# An antibody interface on a Streptomyces SHS2 domain-containing protein

The surface covered by the antibody Fv consisted of β-strands and adjoining loops on an SHS2 domain-containing protein from Streptomyces. The sequence used may represent a single domain of that protein.

Target sequence: MTYAVADLGGGTTEVSVVADGVVQMTGYAGGGEASVGEFTPAQARELATALVRAADEAENLAPSEPVSVKAQDLRRGDVRDGDRSMTVDRVKVDEAISTAHVTWKSDAGRTWTQSYAMDTDIRLRRRGPQAAG

Starting Fv: VH: QVQLVQSGAEVKKPGSSVKVSCKSSGGNFKKSLFSWVRQAPGQGLDWMGGINVLYGKTAYAQKFQGRVTISADIFSNTAYMELNSLTSEDTAVYFCAREDLGLIDEYTLVWGQGTTVTVSS VL: QSALTQPPAVSGTPGQRVTISCSGSDSNDDILDVNWYQQFPGTAPKLLIYSNSRRPSVVPDRFSGSKSGTSASLAISGLQSEDEAEYYCAAIDVSKSEEVFGGGTQLTVL

Predicted complex (target, then binder):
């Protein structure tokens, strides 16, 4: 099974089991060249831990200005400012009763929908990308 | 913890009105949605309408539009439903339900015990 | 006309797994997540499942929910005689500012 993650530069990183006791990580740059690393399961787990720690540090060391937006103005990809990363998956606004229904998604991919008064201030760690259509 | 206690049973004549109360305790009453749902004998659940208490904004099911008024009183923490021009078809148990707004990690939805309204001549 | 269709009845024997379906009549982005309610005779409904598949802590883990497309499902594993009740699905239709209930399903434990 191959796992793939897109990076900021339009490249991808792929992770797979290629032999007994060997985890392969392949990075693809925009020019089609690849870099390859091979890891034992223990080393792969160590790398995962390091990646999580670096992500936490990057969020703390390169703070975009926290922004506060109204619940009605949330969009897919907005990340809530708080203990846990919670990302907006979907927003549906019911203007007749001034209520925003926001579907949150955890890093593990679990979702739930919560109702907010439309003008509730929601603190965000960062805004999601603007809609590309 | 949120609790809802509704007013007692009522017997009404056709053409009259009924106003059912739903007193709420616990939580933040202002930041809540209330719904009113009725159930005729042997029938399913029939949504009547609801209110966003914070703004006093209401929505009503099409079949009740014009006959139902839903309101809330933040001083008594009580939601109300008034149904006018009663007929025997309005004989039912009337429930209120409350959902709290703004909770991210914990969803709450609580029902009242129901109020029986009997419409007969 | 309910936008949510449930079978009027299902049955099972103790220990079995049963499912109750809840089908939407159209593909509509404005129909929100499905809740499931349990109702015993003469009592108020009780929340079993919210957001399609989330379970309140007071609800036993043998109750589970799922949704795929316009179809939602409540599953009850390890069926017990105390599960005999009426079950309703419900969802909010934001385009109409209405909540819609399914017609209800009577579960009988044989």
């Amino acid at each position: 099974m191959t796992y793939a993650v897109a990076d900021l530069g339009g490249g991808t990183t792929e992770v797979s089991v290629v032999a007994d006791g060997v985890v392969q990580m392949t990075g693809y740059a925009g020019g089609g060249e690849a870099s390859v690393g091979e890891f034992t399961p223990a080393q792969a787990r160590e790398l995962a831990t390091a990646l999580v720690r670096a992500a936490d540090e990057a969020e703390n060391l390169a703070p975009s200005e926290p922004v506060s937006v109204k619940a009605q103005d949330l969009r897919r990809g907005d990340v809530r400012d708080g203990d846990r990363s919670m990302t907006v998956d979907r927003v549906k606004v019911d203007e007749a009763i001034s209520t925003a229904h926001v579907t949150w998604k955890s890093d593990a991919g679990r979702t739930w929908t919560q109702s907010y008064a439309m003008d509730t201030d929601i603190r965000l760690r960062r805004r999601g990308p603007q809609a590309a259509g | 913890q949120v609790q809802l206690v509704q007013s007692g049973a009522e017997v009404k004549k056709p053409g009259s009105s009924v106003k059912v109360s739903c007193k709420s305790s616990g939580g933040n009453f202002k930041k809540s949605l209330f719904s009113w749902v009725r159930q005729a004998p042997g029938q399913g659940l029939d949504w009547m309408g609801g209110i966003n208490v914070l703004y006093g904004k209401t929505a009503y099911a099409q079949k009740f539009q014009g006959r139902v008024t839903i309101s809330a009183d933040i001083f008594s923490n009580t939601a109300y439903m008034e149904l006018n021009s009663l007929t025997s078809e309005d004989t039912a148990v009337y429930f209120c339900a409350r959902e709290d707004l703004g909770l991210i990690d914990e969803y709450t939805l609580v029902w009242g015990q129901g109020t029986t309204v009997t419409v007969s001549s | 006309q309910s936008a949510l269709t449930q079978p009027p009845a299902v049955s099972g024997t103790p220990g079995q797994r049963v499912t109750i379906s809840c089908s939407g009549s159209d593909s509509n982005d404005d129909i929100l997540d499905v809740n499931w309610y349990q109702q015993f005779p003469g009592t108020a409904p009780k929340l079993l499942i919210y957001s399609n598949s989330r379970r309140p802590s007071v609800v036993p883990d043998r109750f589970s929910g799922s949704k795929s497309g316009t179809s939602a499902s409540l599953a009850i594993s390890g069926l017990q005689s105390e599960d005999e009740a009426e079950y309703y699905c419900a969802a909010i239709d934001v385009s109409k500012s209405e909540e819609v209930f399914g017609g209800g399903t009577q579960l009988t434990v044989l």

All structures and outcomes reflected a model's prediction of the interface, and none came from experiment. Residues marked HC (heavy chain) or LC (light chain) belong to the antibody, and unmarked residues to the target. Numbering is sequential along each chain. Each variant was made from, and compared with, the reference, meaning the best design up to that point.

## CDR-L1 and the heavy-chain loops

In the starting design, LC D30 formed a salt bridge with K92 and LC D33 hydrogen-bonded to T113. LC D30W/D33K was predicted to impair binding. The lysine lay against T113 and bonded to S115, but the tryptophan found no steady partner, and HC E99 lost its own bond to S115. Removing negative charge near K92 probably contributed.

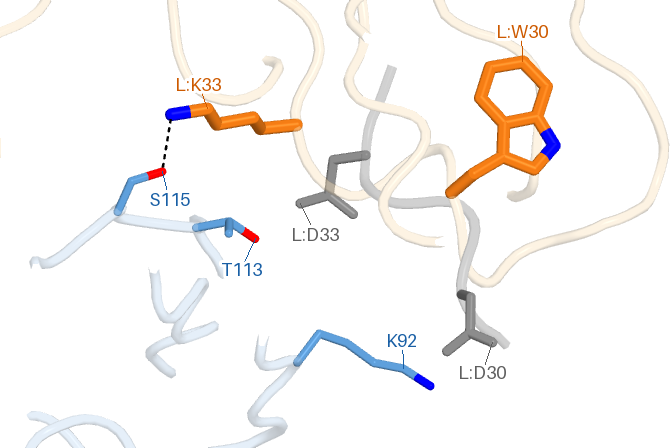
LC D30W/D33K is shown beside target K92, T113 and S115, with old side chains in gray, new ones in orange and target residues in blue. Here and below, any dashes link polar atoms that lie close in one sampled model; the text goes by what most predictions agree on, which may be fewer bonds.

HC Y55W/LC D33Y enlarged the same aspartate, along with a tyrosine that rested on S98, A117 and D119 and hydrogen-bonded to the side chain and backbone of D119. Predicted binding was much weaker. The Fv could not be placed reliably, so crowding by the larger rings remained only a possible explanation.

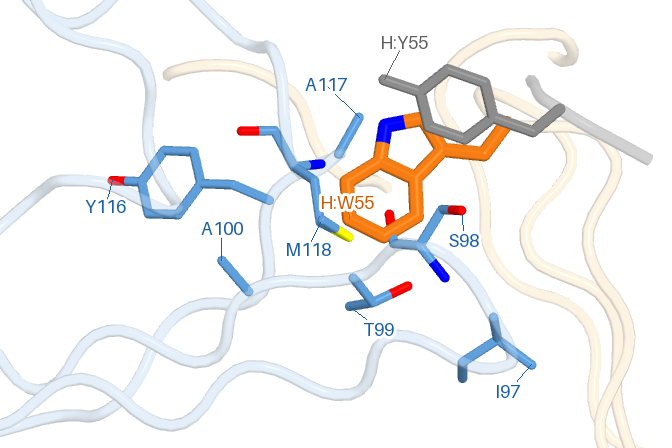
HC Y55W is overlaid on the reference pose near target S98, Y116 and A117.

HC L103G/LC L32A shortened two leucines, the first bonded through its backbone to Q114 and the second in contact with K92 and H101. The predicted loss was large, and the binding geometry became uncertain. Glycine may have loosened CDR-H3, while alanine offered less nonpolar surface.

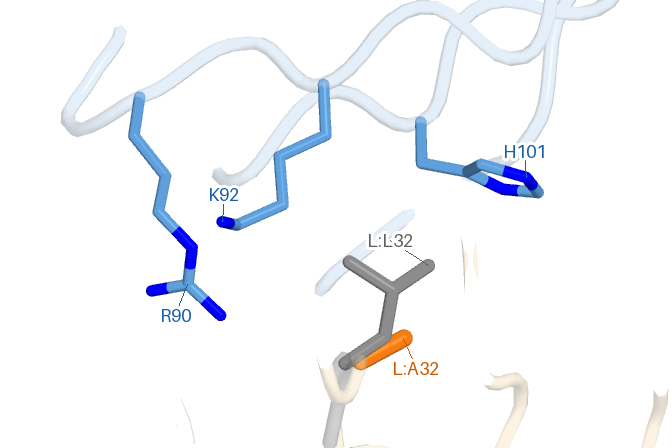
LC L32A is shown with target R90, K92 and H101.

HC N52V replaced an asparagine that touched I97 and hydrogen-bonded to T99 and the backbone of I97 and S98. The mutation was predicted to diminish binding. Valine kept only the contact with I97, which suggested that this stretch of the target needed the polar amide as a partner.

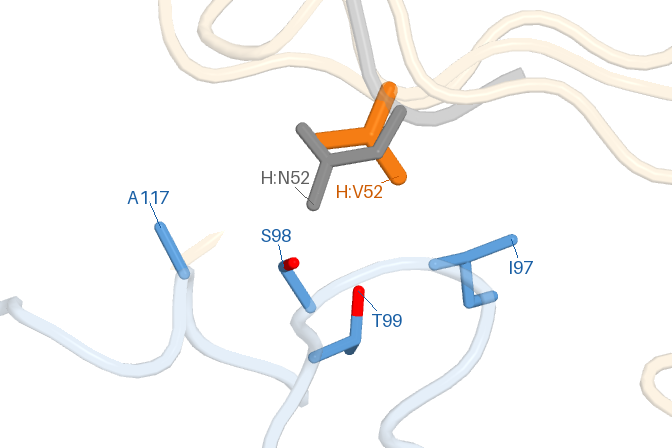
HC N52V is shown with target I97, S98 and T99.

## CDR-H2 and CDR-H3 along the target strands

HC T58M/I104F changed a threonine at the fringe of A96 and I97, and an isoleucine whose backbone bonded to W112. Predicted binding was stronger, and the variant became the reference. The methionine stayed peripheral, whereas the phenylalanine settled among R80, M86, W104, Y116 and I122, with backbone bonds to W112 and Q114. HC D105 gained a salt bridge to R84, and the backbone bond of HC L103 moved from Q114 to Y116. Filling this largely hydrophobic pocket was a plausible cause, although neither mutation was tested alone.

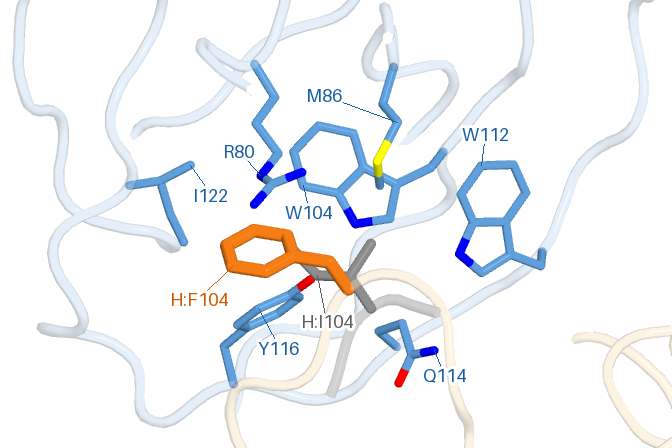
HC I104F is shown among target R80, M86, W104, Y116 and I122.

HC Y55N/E99N put asparagines in place of the tyrosine beside D119 and a glutamate hydrogen-bonded to S115. It was predicted to impair binding severely. HC N55 bonded to the backbone of I97 and S98 but no longer reached A117 or D119, and HC N99 made no stable contact. HC N52 also lost part of its hold on I97 and S98. Both replacements were probably too short to preserve the original interactions.

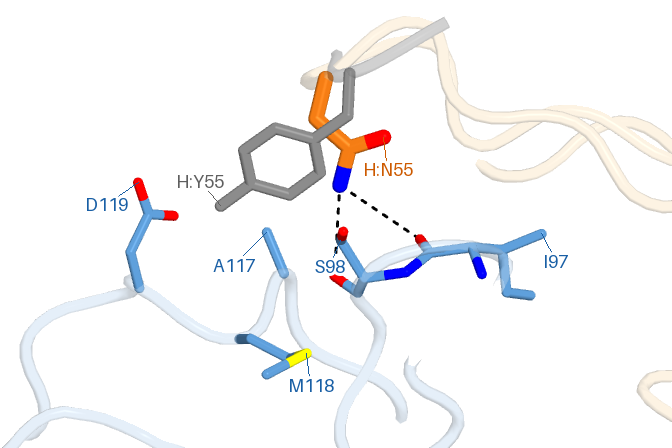
HC Y55N is shown with target I97, S98, A117 and D119.

HC L54M/F104W altered a leucine that grazed A117 and the phenylalanine in the pocket. A large predicted loss followed. The methionine remained marginal, and the tryptophan retained only R80 and W104 as partners. Backbone bonds from HC L103 to Y116 and from HC E106 to Q114 disappeared, suggesting that the larger ring fitted poorly and shifted the loop.

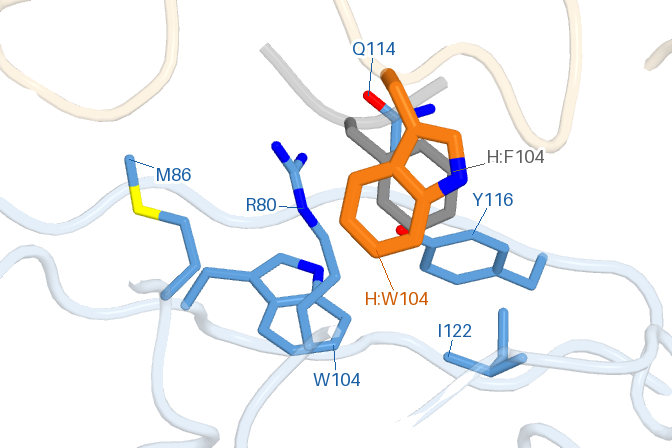
HC F104W is shown among target R80, M86, W104 and Y116.

In HC L54I/E99D, the leucine near A117 became its isomer, and the glutamate bonded to S115 lost one methylene group. Predicted binding was far weaker. The new residues only brushed A117 and S115, respectively. Although HC L33 and HC A59 gained contact with I97, HC F104 lost R80 and M86, and HC L103 lost its bond to Y116. As with asparagine, insufficient reach at HC 99 was a likely factor, here despite the conserved charge.

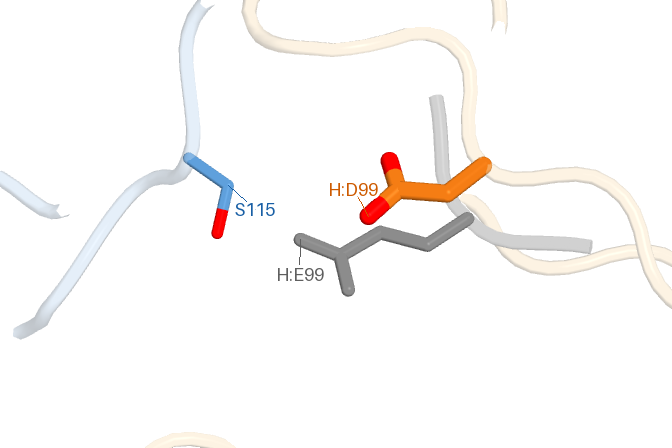
HC E99D is shown beside target S115.

HC L101M exchanged a leucine lying against S115 and Y116. It was predicted to boost binding and was carried forward. Methionine kept both contacts and added A117, presumably because its flexible, unbranched side chain extended farther along the strand.

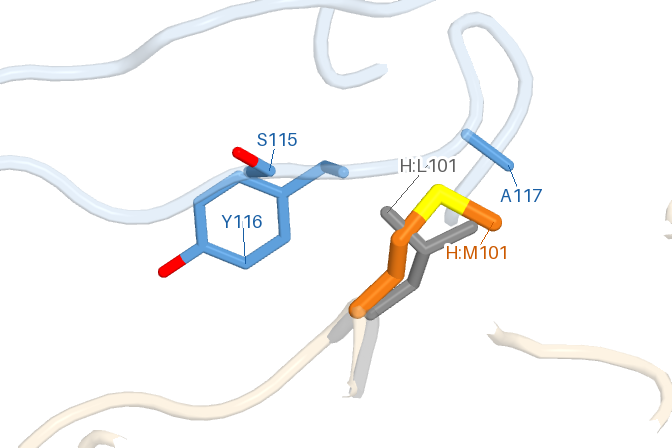
HC L101M is shown with target S115, Y116 and A117.

## CDR-L2 and CDR-H3 around target W112

HC F104Q/LC S51L replaced the pocket phenylalanine and a serine that touched W112 and hydrogen-bonded to the T113 backbone. The pair was predicted to diminish binding sharply, and no dependable pose emerged. A polar amide may have suited the pocket poorly, and leucine lacked the serine's hydroxyl, but the effects could not be separated.

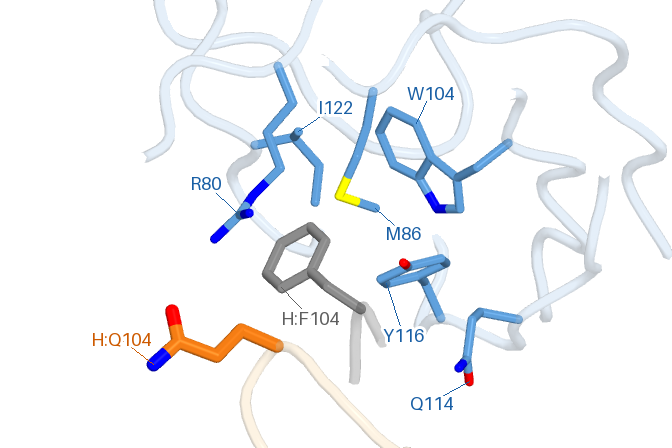
HC F104Q is overlaid on the reference pose among target M86, W104, Y116 and I122.

HC Y107F/LC R54F changed a tyrosine that skimmed T113 and Q114, and an arginine that lay against W112 and the similarly charged R110. The variant was predicted to improve binding and became the reference. HC F107 remained at the margin, while LC F54 covered R110, T111 and W112, and LC S53 gained backbone and side-chain hydrogen bonds to R110. Relief of charge repulsion, together with aromatic packing, offered a likely explanation, though a contribution from HC Y107F was not excluded.

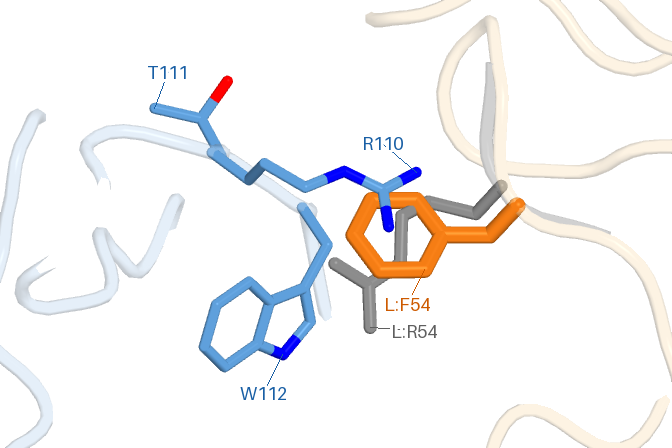
LC R54F is shown with target R110, T111 and W112.

LC S51R, made alone, replaced the serine that contacted W112 and the T113 backbone. The predicted loss was large. Arginine leaned on W112 and T113 without the hydrogen bond, and LC F54 lost T111, although LC V94 gained H101. Consistent with the earlier leucine variant, the site appeared to favor a small hydrogen-bonding residue.

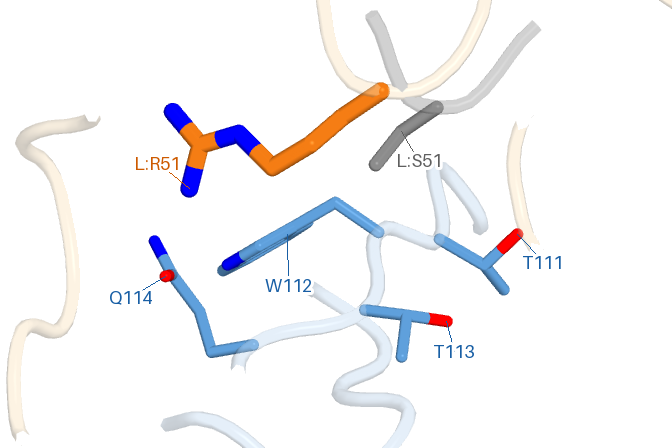
LC S51R is shown with target T111, W112 and T113.

HC F104M/LC F54I substituted aliphatic side chains for the rings in the pocket and over R110, T111 and W112. Predicted binding was weaker. Methionine kept only the backbone bond to W112, isoleucine no longer reached T111, and the bonds from LC S53 to R110 and from LC D29 to R90 were lost. Hydrophobicity alone apparently did not replace a flat ring at one or both sites.

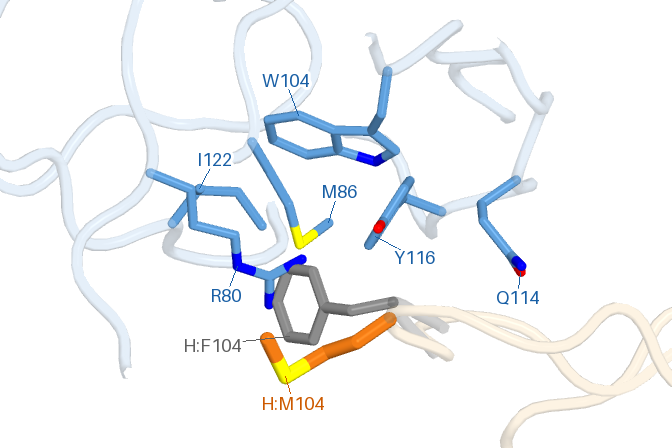
HC F104M is shown among target R80, M86, W104 and Y116.

## CDR-L3 and the heavy-chain loops

HC K57I/LC V94Y changed a lysine that lay along I97 and bonded to S98, and a valine that touched D94. Predicted binding was much weaker, and the arrangement of the complex was unresolved. Loss of the lysine's hydrogen bond or the bulk of the tyrosine may have been responsible, but no contacts were available to decide.

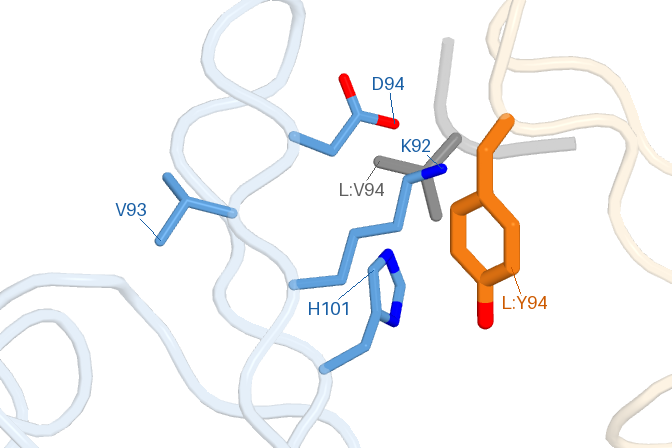
LC V94Y is shown with target K92, D94 and H101.

HC Y55L/F104W replaced the tyrosine bonded to D119 and again enlarged the ring in the pocket. It was predicted to impair binding greatly. No reliable placement was obtained, but the result agreed with earlier variants: leucine could not supply the tyrosine's hydroxyl, and tryptophan was probably too large.

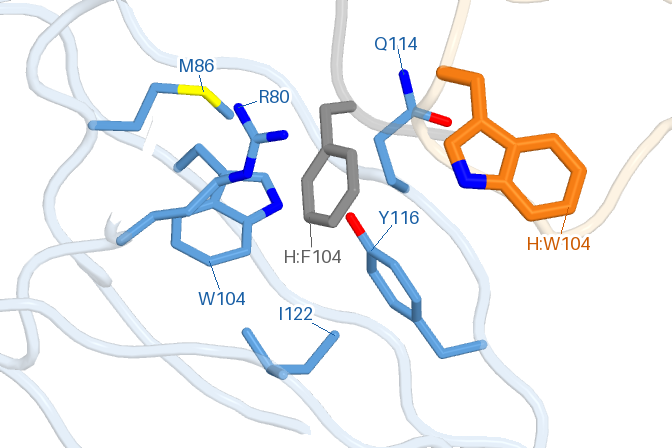
HC F104W is overlaid on the reference pose among target M86, W104, Y116 and I122.

## The interface as a whole

The best design carried HC T58M/L101M/I104F/Y107F and LC R54F. Its predicted binding was far stronger than that of the starting Fv, and its interface was modelled with confidence.

Final Fv: VH: QVQLVQSGAEVKKPGSSVKVSCKSSGGNFKKSLFSWVRQAPGQGLDWMGGINVLYGKMAYAQKFQGRVTISADIFSNTAYMELNSLTSEDTAVYFCAREDMGLFDEFTLVWGQGTTVTVSS VL: QSALTQPPAVSGTPGQRVTISCSGSDSNDDILDVNWYQQFPGTAPKLLIYSNSFRPSVVPDRFSGSKSGTSASLAISGLQSEDEAEYYCAAIDVSKSEEVFGGGTQLTVL

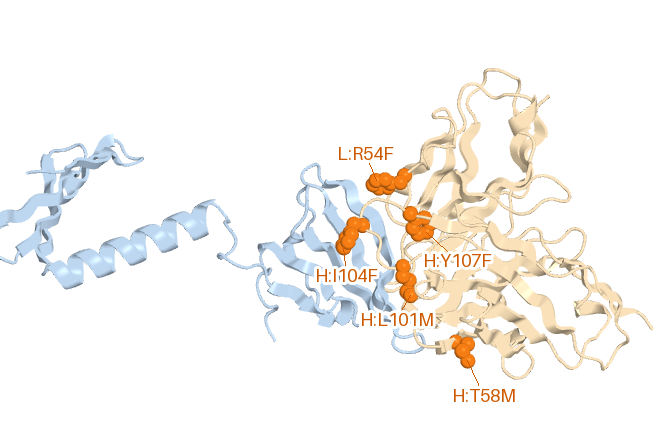
The final complex is shown with the target in pale blue, the Fv in pale orange and the side chains that differ from the start as orange spheres.

In CDR-H3, the predictions favored phenylalanine at HC 104 for the pocket lined by R80, M86, W104, Y116 and I122, methionine at HC 101 along S115 to A117, and a glutamate at HC 99 long enough to reach S115. In CDR-H2, they favored the amide of HC N52 beside I97 to T99 and the ring and hydroxyl of HC Y55 at D119. On the light chain, they favored a small polar residue at LC 51, a neutral aromatic ring at LC 54 and acidic residues near K92.

Changes to avoid, on the same predictions, were a larger, polar or aliphatic residue at HC 104, shorter side chains at HC 55 and HC 99, loss of hydrogen bonding at HC 52, bulk at LC 51 and positive charge beside R110. Only HC 52, HC 101 and LC 51 were varied alone, so the remaining preferences were inferred from paired mutations.